Q: The target is a DUF86 domain-containing protein from an unclassified Micromonospora, or possibly one domain of it: MRRCWQRACACLTRLALQQGLRTYWEQVDASVLSRCPTRHQLLALPVYADVSTARLARTAWHGLSRAMHHHVYELAPTHAELRAWHRDVAALLDELKHRVGSASSS

The starting minibinder has 93 residues: SSITFKQVENIFAIAKQLPSFLENAEENGDEELKEELEEFLEYINHHFKKLIKKYPPNSKRRKRLEKQYKEFKAFVTDGGFDIDFDEDDDDDD

Co-folded model of the target and the binder:
């Protein structure tokens, strides 16, 4: 309906990203990164994954953070933007799970 | 909820790996990564200074931390990053 549902969607997607990162750090023996603000965790992600995954995560985080905190005089994100960020977070978290699962199986 | 001695060492070790990724990212047009790394280095600097203050002068742990802090400052300077190592001290003057 209004900006309320957009903010809620962005908030839930941000929380999913943060939880997925926390789980990933524990699995790759880098749990100390969970003590850092999320922006620093995302900067470190290429050490433990790859540059394209890290870029995707940073871009999604910045967009979701702006969408969650937008002021009344700023343009709200479009439905298409929110869906793209949600898709990007889901794909990113699946990739992180796959990386851990492949390493464990090997 | 203070970061421990070992945790600061681990975070710095991770940060040392980041400049090579930033060079690749800048070649691909990701210009904001240097600013993000400078913010992360400021975070690390803050915790080094807090942690060093927790140990008595001349204690074994403080000497080790001060040596690592010297290495951290050299890393930042040699990497061409511009951060304020004394940010917390500016409020005293």
């Amino acid at each position: 309906m209004r900006r309320c549902w957009q903010r809620a969607c962005a908030c839930l997607t941000r929380l999913a990203l943060q939880q997925g990162l926390r789980t990933y750090w524990e699995q790759v023996d880098a749990s100390v990164l969970s003590r850092c603000p999320t922006r620093h965790q995302l900067l470190a992600l290429p050490v433990y994954a790859d540059v394209s995954t890290a870029r995707l995560a940073r871009t999604a985080w910045h967009g979701l953070s702006r969408a969650m905190h937008h002021h009344v005089y700023e343009l709200a994100p479009t439905h298409a933007e929110l869906r793209a960020w949600h898709r990007d977070v889901a794909a990113l978290l699946d990739e992180l799970k796959h990386r851990v699962g492949s390493a464990s199986s090997s | 909820s203070s970061i421990t001695f070992k945790q600061v060492e681990n975070i710095f070790a991770i940060a040392k790996q980041l400049p090579s990724f930033l060079e690749n990212a800048e070649e691909n047009g990701d210009e904001e990564l240097k600013e993000e790394l400078e913010e992360f280095l400021e975070y690390i600097n803050h915790h080094f200074k807090k942690l060093i203050k927790k140990y008595p002068p001349n204690s074994k742990r403080r000497k080790r931390l001060e040596k690592q802090y010297k290495e951290f400052k050299a890393f930042v300077t040699d990497g061409g990053f511009d951060i304020d190592f004394d940010e917390d001290d500016d409020d005293d003057d």

How does it sit?

A: All structures and binding outcomes here are predictions, with no measured affinities behind them. On the binder's first helix, Q7, I11, I14, Q17, L18 and F21 follow a largely nonpolar target surface running from V32 to V51. On its second, F40 and Y43 lie against target H40, while E36 and E39 form salt bridges with target R58 and R39. The binder's opening loop hydrogen-bonds to target R35.

Q: What do the binder mutations L33F and E39T do?

A: They are predicted to be very harmful, leaving no reliable pose. In the second helix, L33 touches target L43 and R58, and E39 pairs with target R39. Added bulk or lost charge could be responsible.

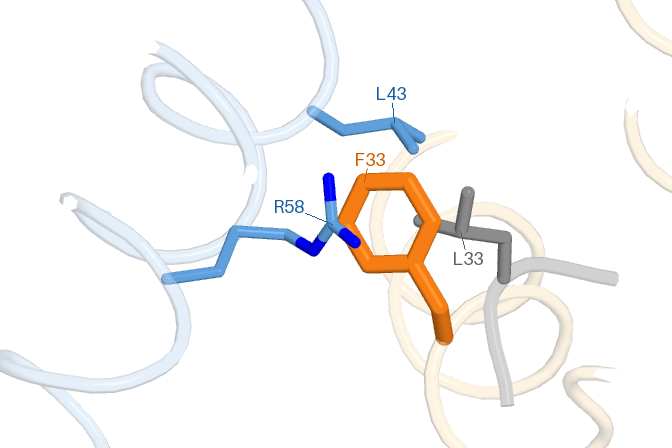
L33F overlaid on the earlier pose near target L43 and R58, with the old side chain gray, the new orange and target residues blue. Here and below, any dashes link polar atoms that lie close in one sampled model; the text follows the consensus of the predictions, so the two can differ.

Q: What about I14V with F40L?

A: This step is computed to be strongly unfavorable, and the binder's placement becomes uncertain. I14 rests on target L33 and Y48, and F40 on target H40 and L43. Both replacements are smaller and may underfill the interface.

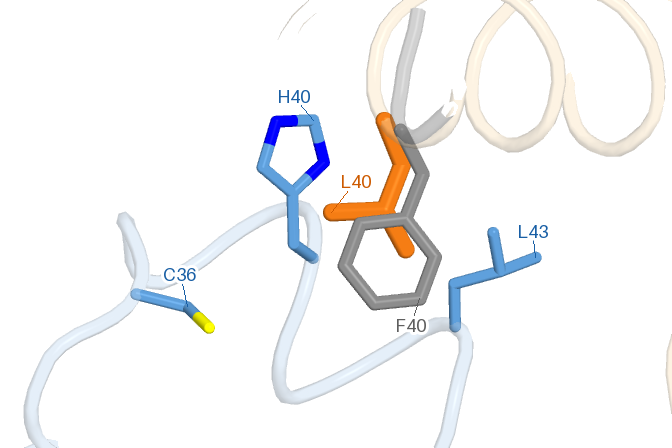
F40L overlaid on the earlier pose beside target C36, H40 and L43.

Q: And I3L with F40L?

A: The pair is predicted to be harmful, with no dependable pose. I3, in the opening loop, only grazes target R35, so losing the ring against target H40 is the likelier cause.

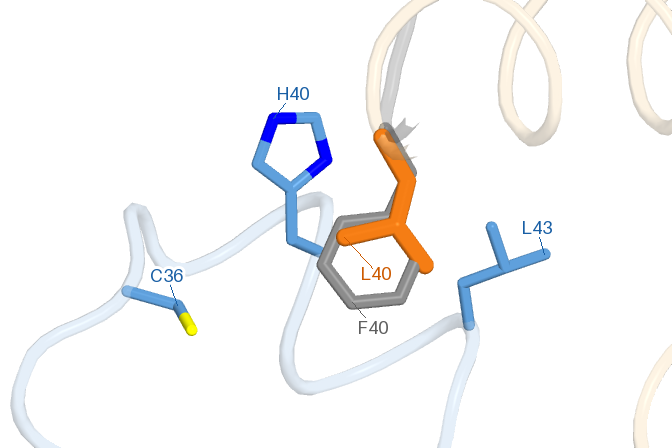
F40L with target C36, H40 and L43.

Q: How do I14A and E36G fare?

A: They are computed to be highly unfavorable, and no clear arrangement emerges. Alanine removes most of the side chain meeting target L33 and Y48. Glycine cannot pair with target R58 and tends to loosen helices.

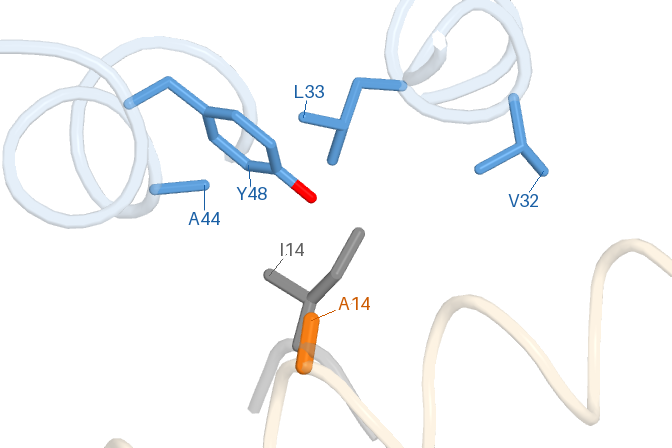
I14A overlaid on the earlier pose among target V32, L33, A44 and Y48.

Q: What happens with S2V and I3N?

A: This step is predicted to be very helpful and becomes the incumbent. Binder position 2 trades its backbone hydrogen bond to target R35 for glancing contact with R35 and C36, while N3 holds no lasting contact. Binder Q7 now leans on target R35, and N10 on target V32. These modest shifts do not readily explain so large a gain.

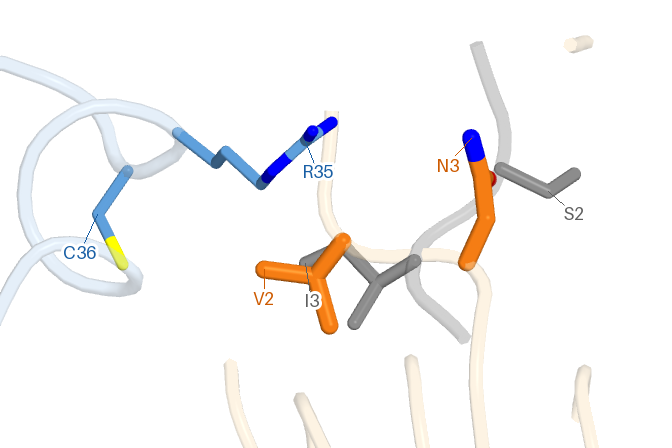
S2V and I3N near target R35 and C36, with the old binder overlaid on the new pose.

Q: What about P19S and F21L?

A: Against the new incumbent, they are computed to be strongly unfavorable, with no trustworthy pose. Both lie in the first helix, where P19 makes no regular target contact and F21 covers target P46, V47 and V51. Reduced coverage or an altered helix shape might contribute.

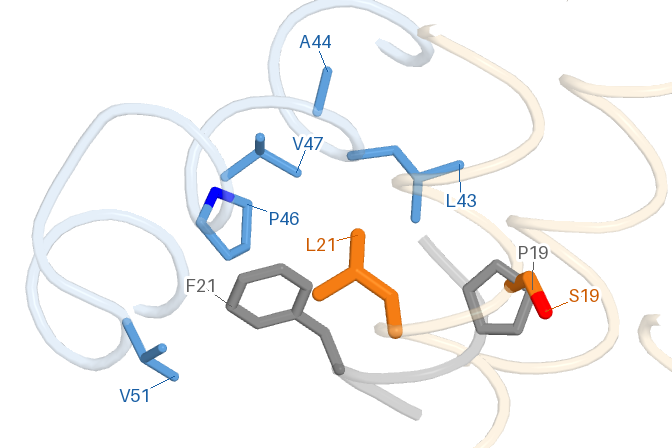
F21L and P19S overlaid on the earlier pose, with target L43, A44, P46, V47 and V51.

Q: And L33F with E39I?

A: The combination is predicted to be very harmful, leaving the pose unresolved. As with threonine, isoleucine cannot form a salt bridge with target R39, but phenylalanine again replaces the leucine beside target R58, so the effects remain entangled.

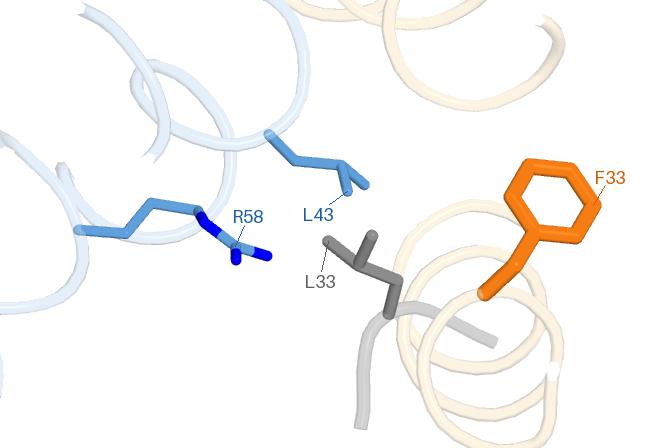
L33F overlaid on the earlier pose beside target L43 and R58.

Q: What do N3M and I11L bring?

A: They are computed to be favorable and are carried forward. Unlike N3, the long, nonpolar M3 lies against target V32 and R35. L11 keeps isoleucine's contact with target V32 and adds C36. Binder Q7 switches from leaning on target R35 to hydrogen-bonding with it, and N10 eases off target V32. Broader nonpolar coverage plausibly explains the gain.

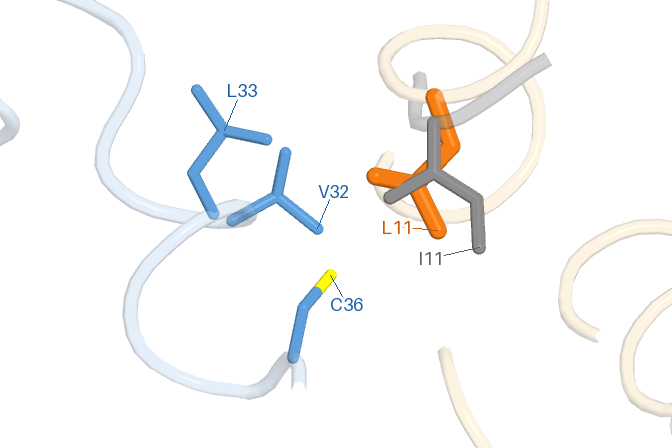
I11L with target V32, L33 and C36.

Q: How about Q7V and F21L?

A: This step is predicted to be harmful. V7 touches target V32 and R35 but cannot supply glutamine's side-chain hydrogen bond. L21 keeps target P46 and V47 but loses V51. Either loss could matter.

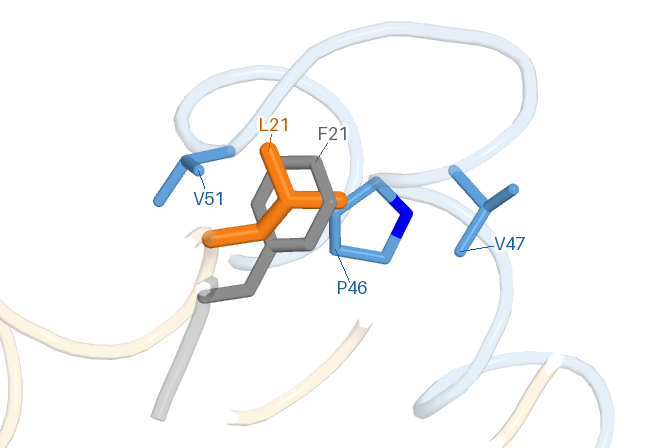
F21L with target P46, V47 and V51.

Q: And Q7V with E36K?

A: They are computed to be severely unfavorable, with no credible pose. Besides removing Q7's hydrogen-bonding amide, the step puts a positive charge where E36 pairs with target R58, probably causing repulsion.

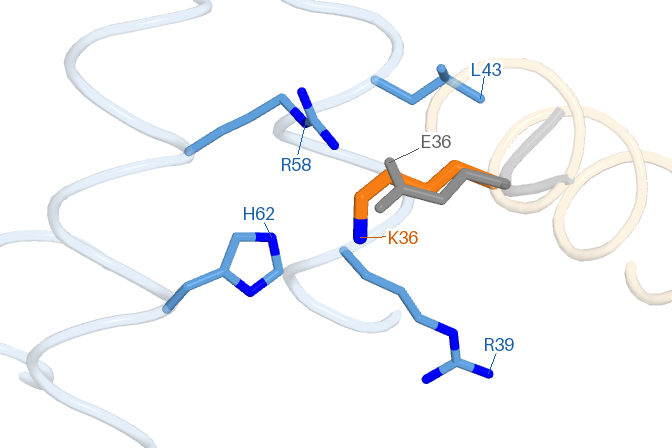
E36K overlaid on the earlier pose near target R39, L43, R58 and H62.

Q: What about I14R and E36D?

A: The step is predicted to be very harmful, and the placement is uncertain. Arginine brings charge into the nonpolar contact with target L33 and Y48. Aspartate stays negative but may be too short to reach target R58.

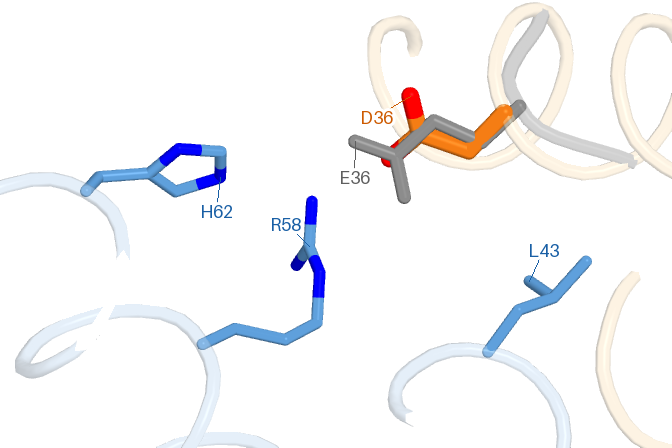
E36D overlaid on the earlier pose near target L43, R58 and H62.

Q: How do F21N and E39Y do?

A: They are predicted to be harmless, bringing no real gain, so the incumbent stays. N21 retains only target V47. Y39 lies against target R39, replacing the salt bridge, and binder E36 switches from target R58 to R39. Neither original residue appears indispensable, though the mutations may offset each other.

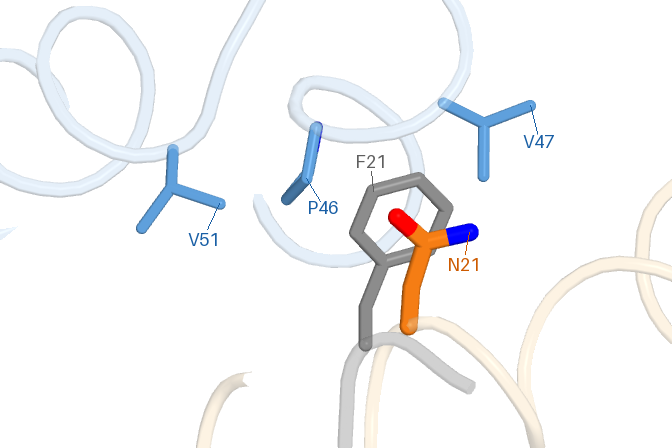
F21N with target P46, V47 and V51.

Q: And E39N with F40R?

A: These are computed to be strongly unfavorable, yielding no reliable pose. Asparagine removes the charge facing target R39, while arginine replaces the ring on target H40 and L43 with a positive group that probably suits this patch poorly.

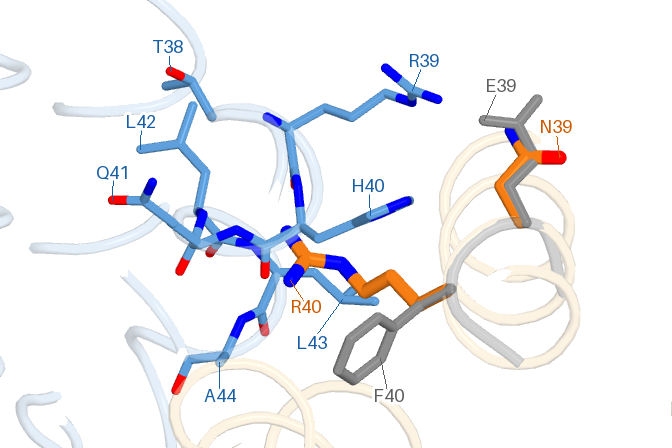
F40R and E39N overlaid on the earlier pose, with target residues T38 through A44.

Q: What happens with V2L and I14K?

A: The result is predicted to be very harmful, with the pose in doubt. V2 only brushes target R35, so the stronger suspect is lysine's charge where I14 meets target L33 and Y48.

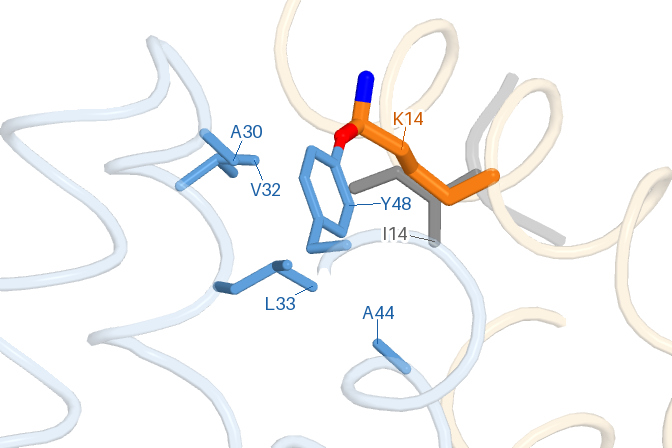
I14K with target A30, V32, L33, A44 and Y48.

Q: What about N10H and E26L?

A: This pair is computed to be favorable and becomes the incumbent. In the first helix, N10 skims target V32, whereas H10 rests on target A30 and V32 and hydrogen-bonds to Y48. Position 26 has no lasting target contact either way. Binder E36 gains a hydrogen bond to target H62, while binder L33 loosens from target R58. Histidine's polar ring is the likelier contributor, though it is not tested alone.

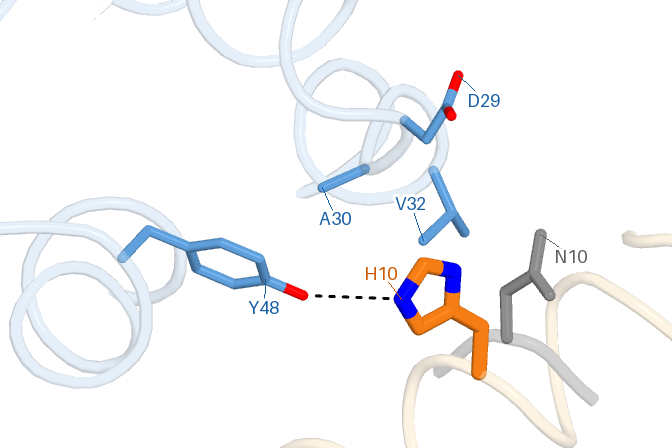
N10H with target D29, A30, V32 and Y48.

Q: And S1V with L11K?

A: They are predicted to be highly harmful, and no convincing pose remains. S1 hydrogen-bonds to target R35, and valine lacks its hydroxyl. Lysine brings charge to L11's nonpolar seat on target V32 and C36, probably a poor match.

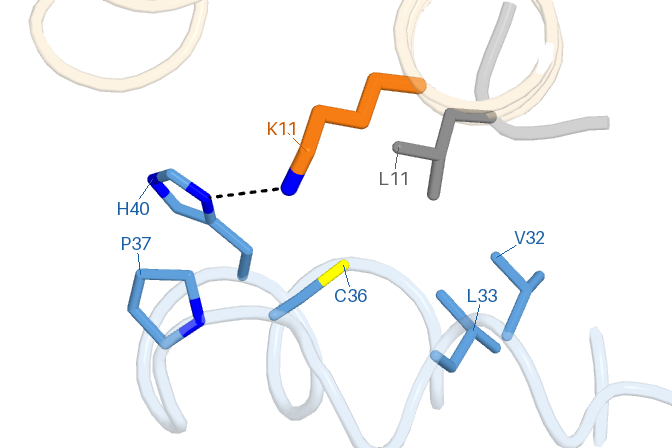
L11K with target V32, L33, C36, P37 and H40.

Q: How do L33I and F40L fare?

A: The step is computed to be strongly unfavorable, without a dependable pose. Binder L33 now only grazes target L43 and R58, so suspicion again falls on removing the ring from target H40 and L43.

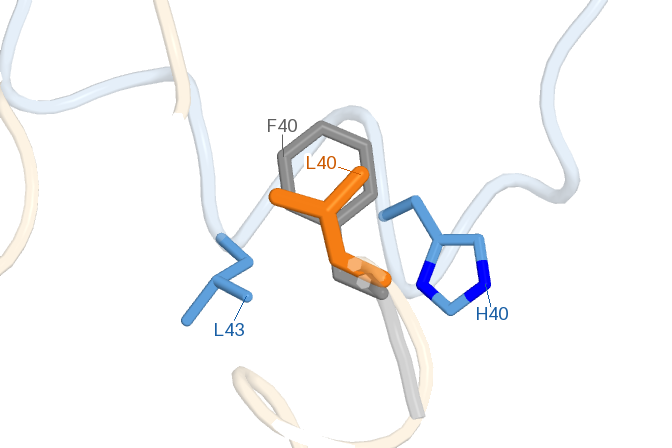
F40L overlaid on the earlier pose beside target H40 and L43.

Q: What about L18V and L33P?

A: They are predicted to be harmless but no better, and the incumbent stands. V18 keeps target L43 and loses A44. P33 lacks leucine's faint target contacts, and binder E36 loses its hydrogen bond to target H62. Those interactions seem expendable here.

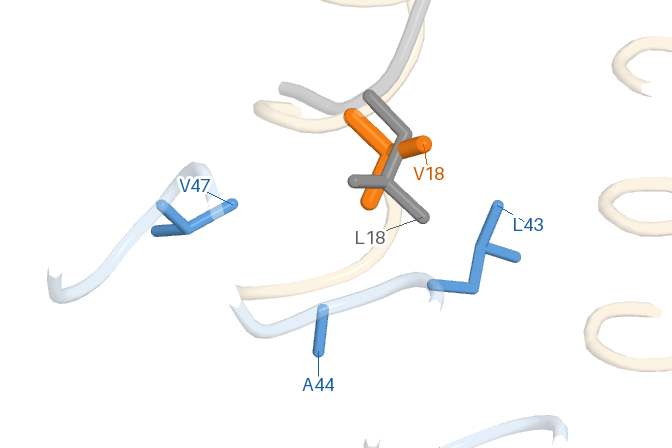
L18V with target L43, A44 and V47.

Q: Which design is best overall?

A: The one carrying S2V, I3M, N10H, I11L and E26L. Its modelled interface is confident, and it is computed to be far more favorable than the start: SVMTFKQVEHLFAIAKQLPSFLENALENGDEELKEELEEFLEYINHHFKKLIKKYPPNSKRRKRLEKQYKEFKAFVTDGGFDIDFDEDDDDDD

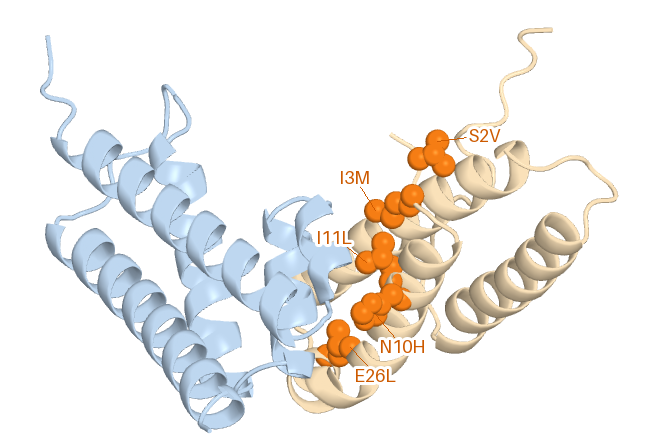
The whole final complex, with the target pale blue, the binder pale orange and side chains that differ from the start as orange spheres.

Q: What does this target want from a binder?

A: The predictions favor nonpolar coverage of target V32, L33, C36 and L43, supplied by binder M3, L11, I14, L37 and F40. Around it, they favor hydrogen bonds from binder Q7 and Y43 to target R35 and from H10 to target Y48, plus a glutamate at 36 within reach of the target's arginines. Binder positions 18, 21, 33 and 39 accept certain replacements.

Because the mutations come in pairs, individual effects remain inferences. Still, the predictions argue against shrinking I14 or F40, putting positive charge at binder positions 11, 14, 36 or 40, and replacing Q7 with valine.